Mutations in a nanobody directed at a fungal molybdopterin synthase sulfur carrier subunit

The starting design is a nanobody that meets its target, the sulfur carrier subunit of molybdopterin synthase from Fungi incertae sedis, mainly through CDR2 and CDR3. All structures and outcomes here come from computational prediction and are not measured, so real binding may differ.

Target sequence: MPHFTVLYFASAKDAAKAESEKLDWSSGIDAAALTRLLVQLHPELDQVLKTSMFAVNMEYMDQDQSWTVQPGDEVAVIPPVSGG

Starting nanobody sequence: QVQLQESGGGLVQAGGSLRLSCAASGHIDSDYVFGWFRQAPGKEREFVGAIRWSSGVTSYADSVKDRFTISRDNAKNTVYLEMNNLKPEDTAVYYCAAGGFYYLGVRSPGAYDYWGQGTQVTVSS

Co-folded model of the target and the binder:
Amino acid sequence: MPHFTVLYFASAKDAAKAESEKLDWSSGIDAAALTRLLVQLHPELDQVLKTSMFAVNMEYMDQDQSWTVQPGDEVAVIPPVSGG
Amino acid sequence: QVQLQESGGGLVQAGGSLRLSCAASGHIDSDYVFGWFRQAPGKEREFVGAIRWSSGVTSYADSVKDRFTISRDNAKNTVYLEMNNLKPEDTAVYYCAAGGFYYLGVRSPGAYDYWGQGTQVTVSS
């Protein structure tokens, strides 16, 4: 079964109550689909994801760039840095 | 706390190969990213590539991604930079860096808390 990994940083870590999570991969998981999946798994991520960026394999994804998750990818949820 | 020591630098002819090592001592968190940077005289410090310590996932600057390979050996607390098809423009001091938060941008020196002293690589034409 193919998988990918989600990494949670800062407030996303708090909302997911996890630093990382291994998820089953299927074709067609784009940014919107991934957002819906993560909110379904962790409802507290809803607000965090509204201001977060995704990075795939340590590279930030442009907001207008079309991308899909591939097997083995590491997708980081990166909220804006706050002062505390 | 982490201390970093680079080695393997030297003089090499254009087209040649070199492997740099970055030995880390101290505690390495599993979520650390190790970065390689380089700085030529009179130029800004430039990102070369990075590797996530736990997973081995890598990212490279466009100028090197077909020629350089980053790897790590978790058992030896060491990160490697294998440089192939070296060019005179690769001449620089190469630095190893380690940090906890690649979300600040792995390409930014500010994302890294710990730095080595650097090792000189000189590529002759």

Numbering is sequential along each chain and follows no antibody scheme. In the binder's CDR2, Arg52 forms a salt bridge with target Glu74, Ser55 hydrogen-bonds to the same glutamate, and Val57 rests against target Asn57 and Glu74. Target Glu59 takes a hydrogen bond from binder Ser59 and a salt bridge from binder Arg107. In CDR3, Tyr102 covers target Leu7, Phe9 and Met58, while Tyr103 lies on target Phe9, Ile78 and Val81 and makes a backbone hydrogen bond to target Tyr60. Binder Val33 and Val106 also touch Met58. All mutations are in the binder, and each mutant is built on and compared with the reference, the best design up to that point.

For the combination of p.Ser55Lys, p.Thr58Phe, p.Tyr102Pro and p.Arg107Lys, predicted binding moves sharply downward. No reliable pose emerges, so the new contacts are unknown. The mutant gives up the hydroxyl that bonds to target Glu74 and the ring that covers target Leu7, Phe9 and Met58. It also alters the partner of target Glu59 and adds bulk at the CDR2 margin. Any of these could be responsible.

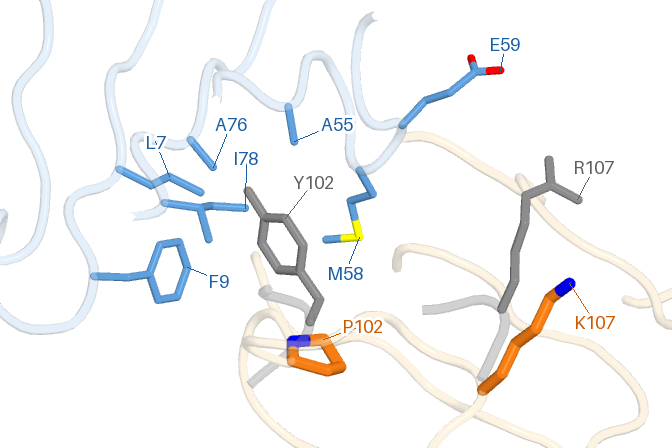
Binder p.Tyr102Pro and p.Arg107Lys near target Leu7, Phe9, Met58 and Glu59, with old side chains in gray, new ones in orange and target residues in blue. Here and below, any dashes link polar atoms that lie close in one sampled model; the text counts only contacts that most of the models share.

Once p.Ser55Lys and p.Gly105Pro are in the sequence, affinity is expected to be much lower. The complex again cannot be placed with confidence. Lysine offers a charge complementary to target Glu74 but may be too long for the serine's position, and proline restricts the CDR3 backbone where glycine only grazes target Tyr60. The two effects cannot be separated.

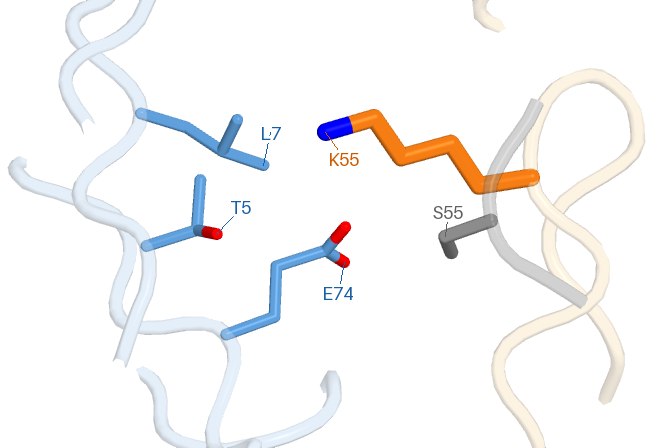
Binder p.Ser55Lys beside target Thr5, Leu7 and Glu74.

The p.Phe101Tyr mutant is predicted to bind about as strongly as the reference. Neither ring makes lasting contact with the target from this CDR3 position, so the added hydroxyl has no partner there. Binder Arg52 packs more closely on target Glu74 and binder Tyr103 leaves target Phe9. The reference is unchanged.

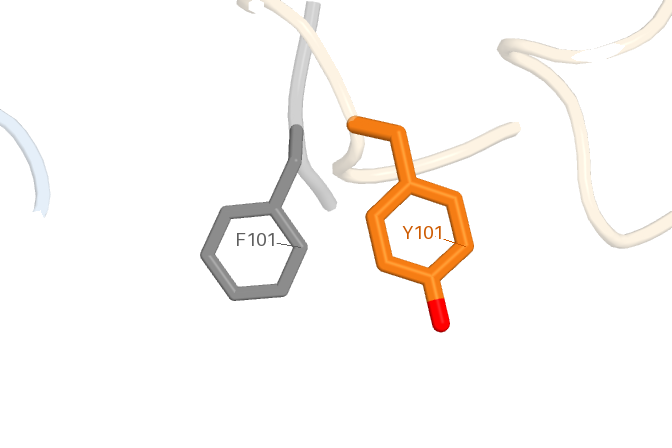
Binder p.Phe101Tyr, with no target residue near enough to be drawn.

With p.Val57Ile, modelled affinity seems the same as that of the reference. Isoleucine rests on target Asn57 and Glu74 just as valine does, and binder Arg52 again packs against Glu74. An extra carbon apparently finds little to bury between these polar residues, and the mutation is not retained here.

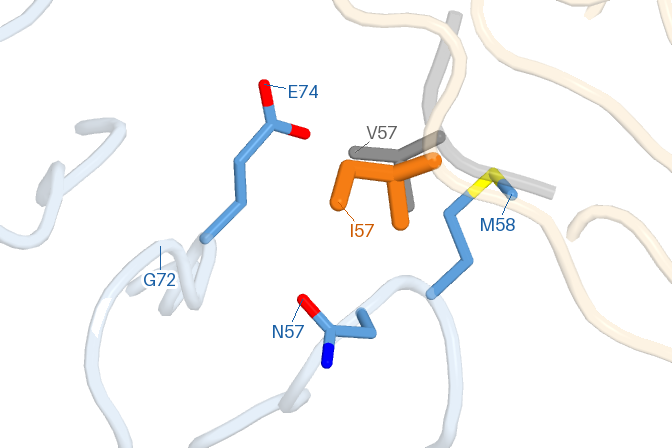
Binder p.Val57Ile near target Asn57, Met58 and Glu74.

For p.Arg52Tyr, the predicted direction of binding is steeply downward. Tyrosine cannot reproduce the arginine's salt bridge with target Glu74, and no dependable pose remains. Because this is the only mutation, it suggests that the CDR2 charge pair helps to anchor the complex, although a poorly fitting ring could contribute.

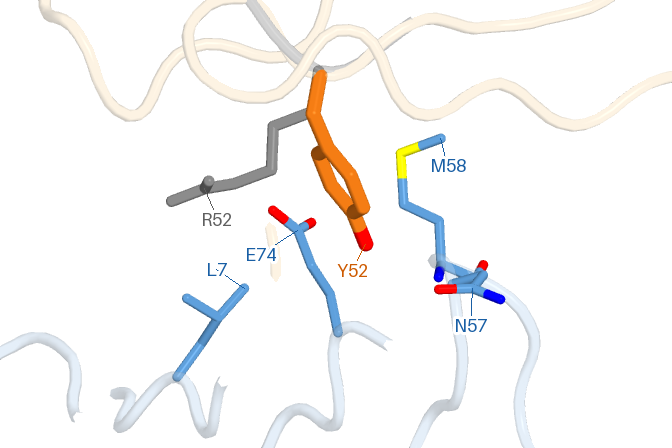
Binder p.Arg52Tyr, laid onto the earlier design's pose, near target Leu7, Met58 and Glu74.

With p.Arg52Phe and p.Ser55Arg in place, computed affinity is far lower. The original salt bridge and hydrogen bond to target Glu74 are both removed, and the pose is uncertain. An arginine three positions along does not compensate, which suggests that the placement of the charge matters as well as its presence.

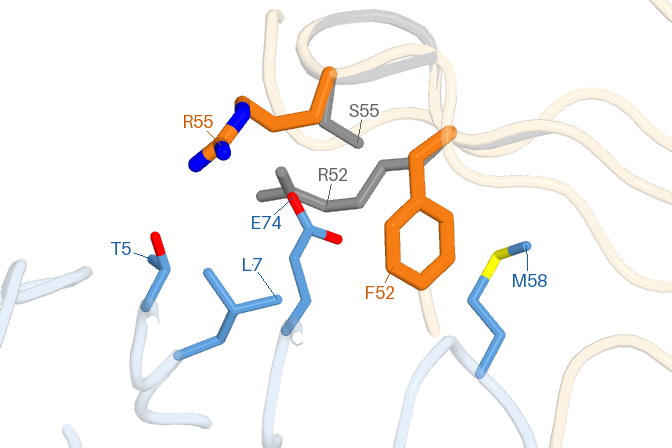
Binder p.Arg52Phe and p.Ser55Arg, laid onto the earlier design's pose, near target Leu7, Met58 and Glu74.

The p.Val106Trp mutant probably binds less strongly, according to the prediction. Valine in this CDR3 position lies against target Met58, whereas the tryptophan mutant has no well-defined pose. Both residues are hydrophobic, so the likelier difficulty is fitting a large, rigid indole into that space.

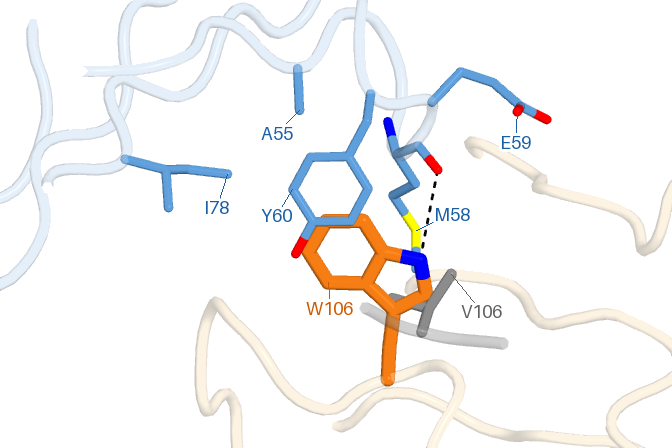
Binder p.Val106Trp near target Met58, Glu59 and Tyr60.

The mutant carrying p.Val57Ile, p.Phe101Tyr, p.Tyr103Phe and p.Gly105Arg has a predicted affinity far above that of the reference. Its CDR3 contacts are rearranged. Tyr101 now lies on target Leu7, Phe9, Ala55, Met58 and Ala76 and hydrogen-bonds to the Met58 backbone. Binder Tyr102 shifts to target Phe9, Ala10, Ile78, Pro79 and Val81 and bonds to the backbone of Pro79 and Pro80. Phe103 keeps only target Val81, Arg105 leans on target Tyr60, and Ile57 retains the valine's contacts.

Tyrosine suits such a surface because its ring covers nonpolar side chains while its hydroxyl can reach exposed backbone. Since p.Val57Ile and p.Phe101Tyr are each neutral alone, the gain seems to require the mutations at 103 or 105, or the combination. All four are carried forward in the new reference.

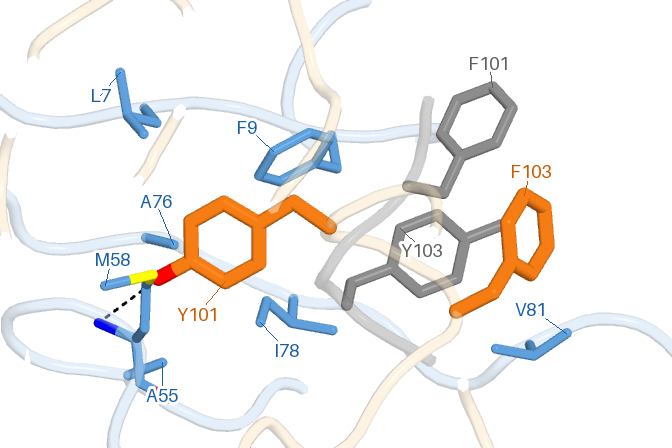
Binder p.Phe101Tyr and p.Tyr103Phe near target Leu7, Phe9, Met58, Ala76 and Val81.

Combining p.Ile51Val, p.Thr58Gln, p.Tyr101Phe and p.Tyr102Val sends predicted binding strongly downward. No trustworthy pose is obtained. The two CDR2 positions are only marginally in contact in the reference, whereas the CDR3 mutations remove the hydroxyl at 101 and the whole ring at 102. Lost backbone bonds to target Met58, Pro79 and Pro80 are a plausible cause, though no mutation is isolated.

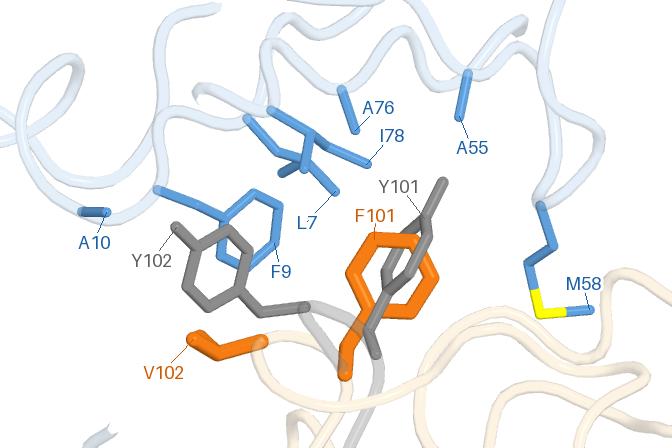
Binder p.Tyr101Phe and p.Tyr102Val near target Leu7, Phe9, Ala10, Met58 and Ile78.

Once p.Asp31Glu and p.Ile51Arg are introduced, expected affinity is much lower. In CDR1, Asp31 brushes target Phe9 and Glu31 holds no contact, while position 51 stays at the fringe of target Met58. Further away, binder Tyr102 loses its packing on target Pro79 and its bond to the Pro80 backbone. The local contacts explain little, but an arginine at a normally inward-facing position may disturb the loops.

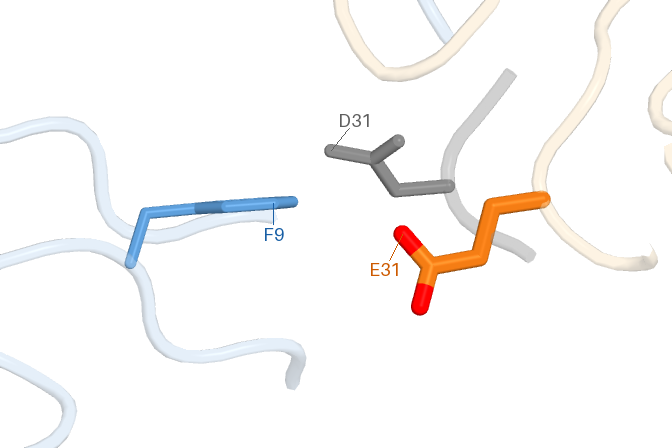
Binder p.Asp31Glu beside target Phe9.

The p.Asp31Trp mutant is predicted to bind far less strongly. The indole does reach target Leu7, Phe9 and Glu19, and binder Leu104 gains target Ile78. However, binder Tyr101 loses target Ala76 and its bond to the Met58 backbone, and binder Tyr102 leaves Ile78. In this sequence, the new CDR1 contact appears to come at the expense of the CDR3 tyrosines.

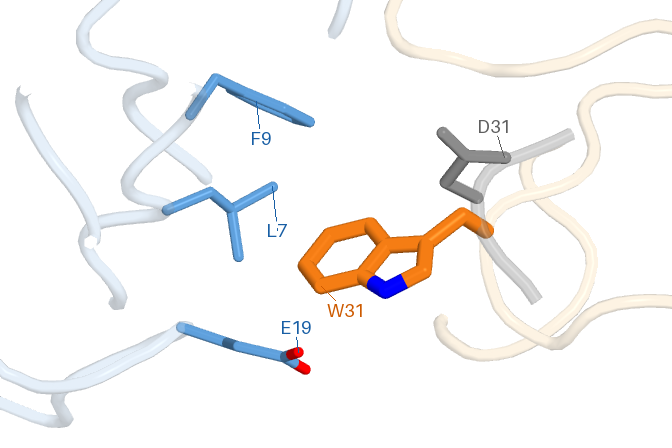
Binder p.Asp31Trp near target Leu7, Phe9 and Glu19.

With p.Gly100Asp, modelled affinity appears higher than that of the reference. Neither residue touches the target consistently, so the contacts do not account for the gain. Replacing a flexible glycine just before the two tyrosines may steady CDR3. This mutant becomes the reference.

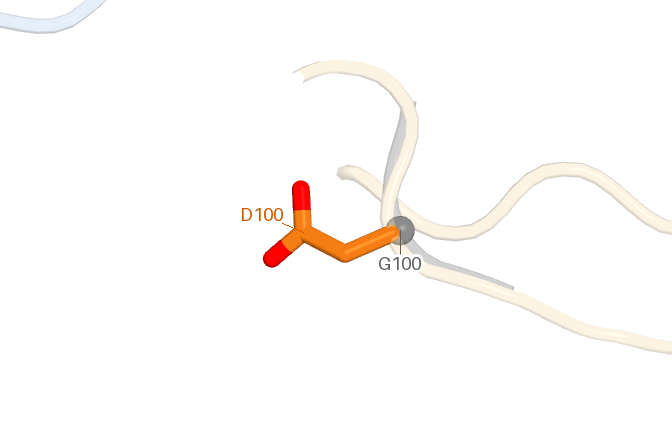
Binder p.Gly100Asp, with no target residue within drawing range.

For p.Tyr101Trp with p.Ser108Arg, the computed trend in binding is sharply downward. Tryptophan still covers target Leu7, Phe9 and Met58 but loses Ala76 and the Met58 backbone bond. Binder Tyr102 loses its Pro79 packing and Pro80 bond, and binder Ala50 parts from Met58. Position 108 stays clear of the target, so an ill-fitting indole is the more direct explanation, although an indirect effect of the arginine remains possible.

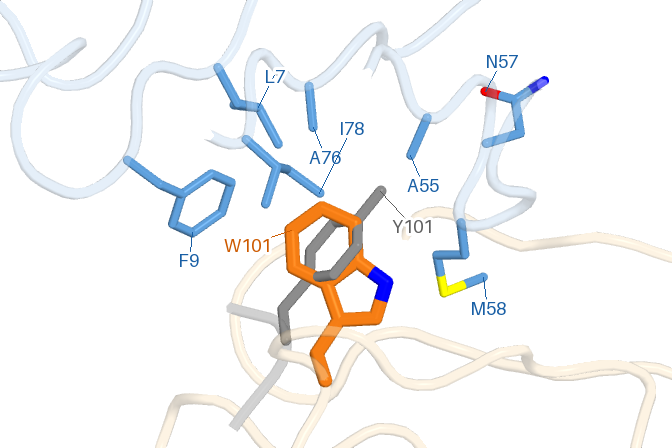
Binder p.Tyr101Trp near target Leu7, Phe9, Met58 and Ala76.

After p.Ile57His and p.Val106Tyr are added, affinity is predicted to be far lower. His57 keeps the isoleucine's contacts, reaches target Met58 and hydrogen-bonds to target Asn57. Tyr106 stays on Met58 and bonds to its backbone, while binder Ala50 loses contact with that residue. The added bonds do not explain the decline. Crowding around Met58 is possible and would agree with the result for tryptophan at 106.

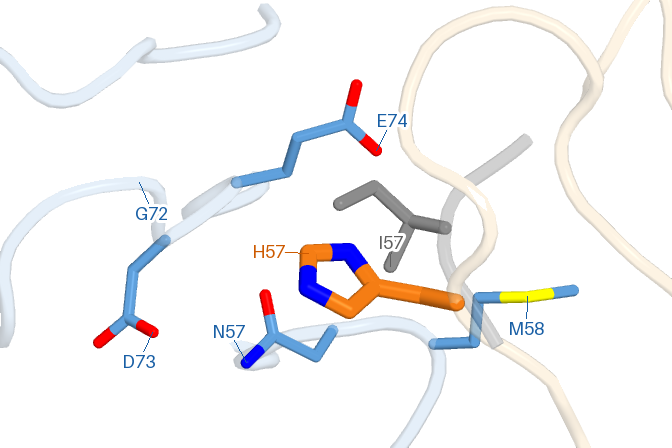
Binder p.Ile57His near target Asn57, Met58 and Glu74.

The mutant with p.Val33Tyr and p.Tyr102Arg is expected to bind much less strongly. Its pose cannot be established. A large ring replaces the CDR1 valine against target Met58, and a charged chain replaces the tyrosine on the nonpolar surface of target Phe9, Ala10, Ile78, Pro79 and Val81. Either could disrupt the fit.

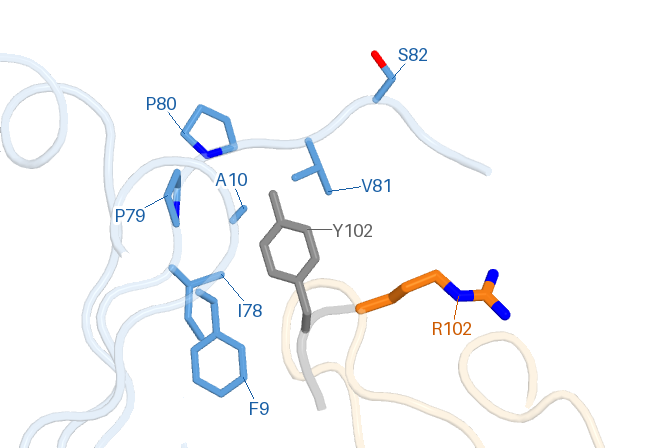
Binder p.Tyr102Arg near target Phe9, Ile78, Pro79, Pro80 and Val81.

The predicted affinity of the p.Ile57Thr mutant is seemingly no different from that of the reference. Threonine keeps the packing on target Asn57 and Glu74 and adds a hydrogen bond to Glu74, which may merely replace one with water. Valine, isoleucine and threonine are all beta-branched, and the position appears to accept any of them. Ile57 remains in the reference.

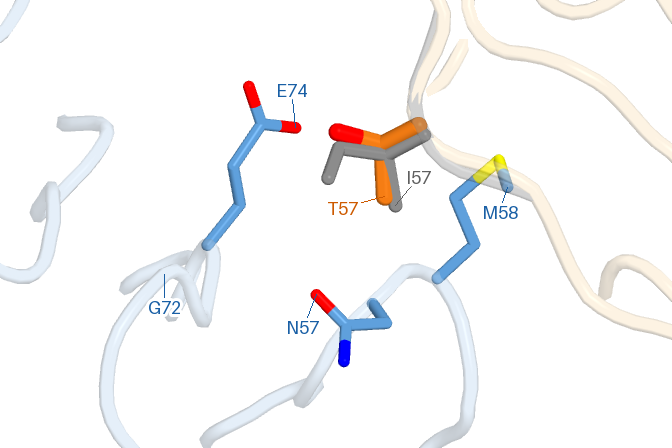
Binder p.Ile57Thr near target Asn57, Met58 and Glu74.

For p.Asp31Trp together with p.Ala111Ser, predicted binding moves upward. Where Asp31 touches only target Phe9, the indole spans target Leu7, Phe9 and Glu19. Binder Tyr101 gives up Leu7 but this time keeps Ala76 and its Met58 backbone bond. Position 111 in CDR3 makes no stable target contact with either residue. The sequence differs from the earlier Trp31 mutant by Asp100 and Ser111, so one or both may let CDR3 accommodate the indole. Both mutations enter the reference.

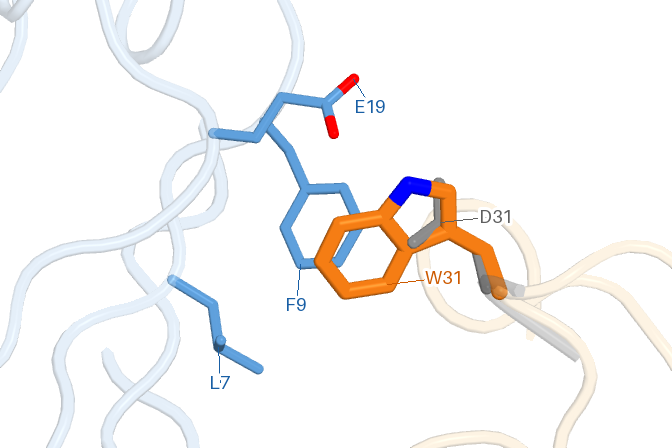
Binder p.Asp31Trp alongside target Leu7, Phe9 and Glu19.

Once p.Arg105Gly restores the starting residue, modelled affinity is much lower. Arginine lies against target Tyr60, which glycine scarcely reaches. Binder Tyr102 gains a backbone bond to Tyr60, but the bonds from binder Tyr101 to the target's Met58 backbone and from Tyr102 to its Pro79 and Pro80 backbone disappear. This single reversion suggests that Arg105 holds CDR3 in its rearranged position, through its packing, a less flexible backbone or both.

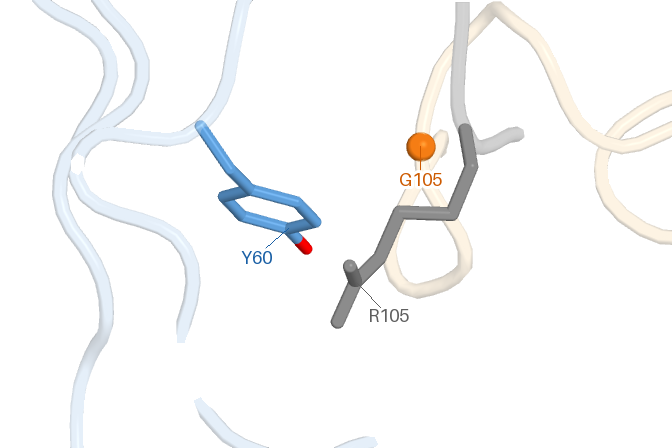
Binder p.Arg105Gly beside target Tyr60.

The mutant combining p.Arg52Val, p.Ser55Ile, p.Ser59Asp and p.Phe103Leu is predicted to bind far more weakly. No convincing pose is found. Nonpolar side chains replace both polar partners of target Glu74, an aspartate replaces the serine bonded to the like-charged target Glu59, and leucine replaces the ring on target Val81. Their shares are unresolved, but the result agrees with every other replacement of Arg52.

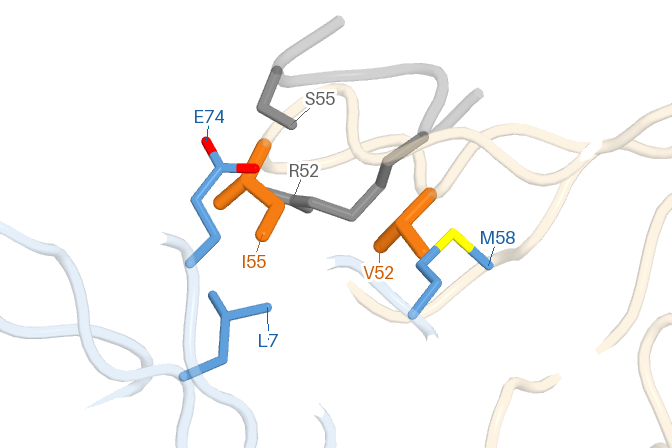
Binder p.Arg52Val and p.Ser55Ile near target Leu7, Met58 and Glu74.

The best design overall carries p.Asp31Trp, p.Val57Ile, p.Gly100Asp, p.Phe101Tyr, p.Tyr103Phe, p.Gly105Arg and p.Ala111Ser. It is predicted to bind far better than the starting design, with a confidently modelled interface.

Final nanobody sequence: QVQLQESGGGLVQAGGSLRLSCAASGHIDSWYVFGWFRQAPGKEREFVGAIRWSSGITSYADSVKDRFTISRDNAKNTVYLEMNNLKPEDTAVYYCAAGDYYFLRVRSPGSYDYWGQGTQVTVSS

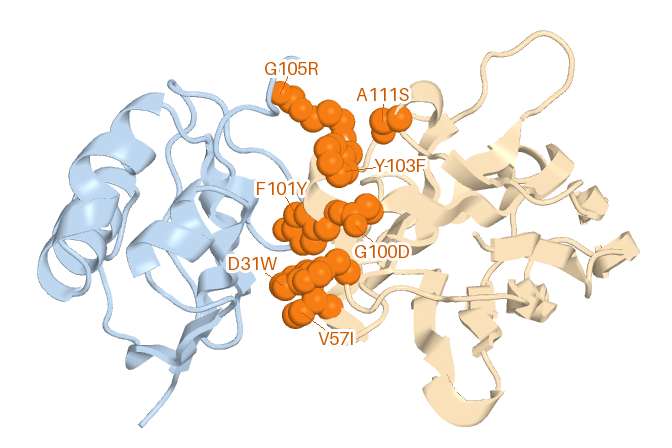
The whole final complex, with the target in pale blue, the binder in pale orange and side chains that differ from the start as orange spheres.

The predictions favor a binder that covers the target's nonpolar strand residues Leu7, Phe9, Ala76 and Ile78 with aromatic rings and bonds to the backbone of the adjoining loops. Binder Tyr101 and Tyr102 do both, apparently supported by Arg105 against target Tyr60, with Phe103 on target Val81. Asp100 helps without touching the target, and Trp31 is favorable only in the sequence that also has Asp100 and Ser111. Target Glu74 is met by binder Arg52 and Ser55, and target Glu59 by binder Ser59 and Arg107, with the evidence most direct for Arg52. Compact nonpolar residues at binder positions 33, 50 and 106 surround target Met58, and position 57 tolerates beta-branched side chains.

The predictions disfavor removing Arg52, returning position 105 to glycine and placing a large ring at 106. Replacing Ser55, Tyr101 or Tyr102 also fares poorly, although only in combinations with other mutations. Added contacts alone do not ensure a predicted gain, particularly when they cost the CDR3 tyrosines their bonds to the target backbone.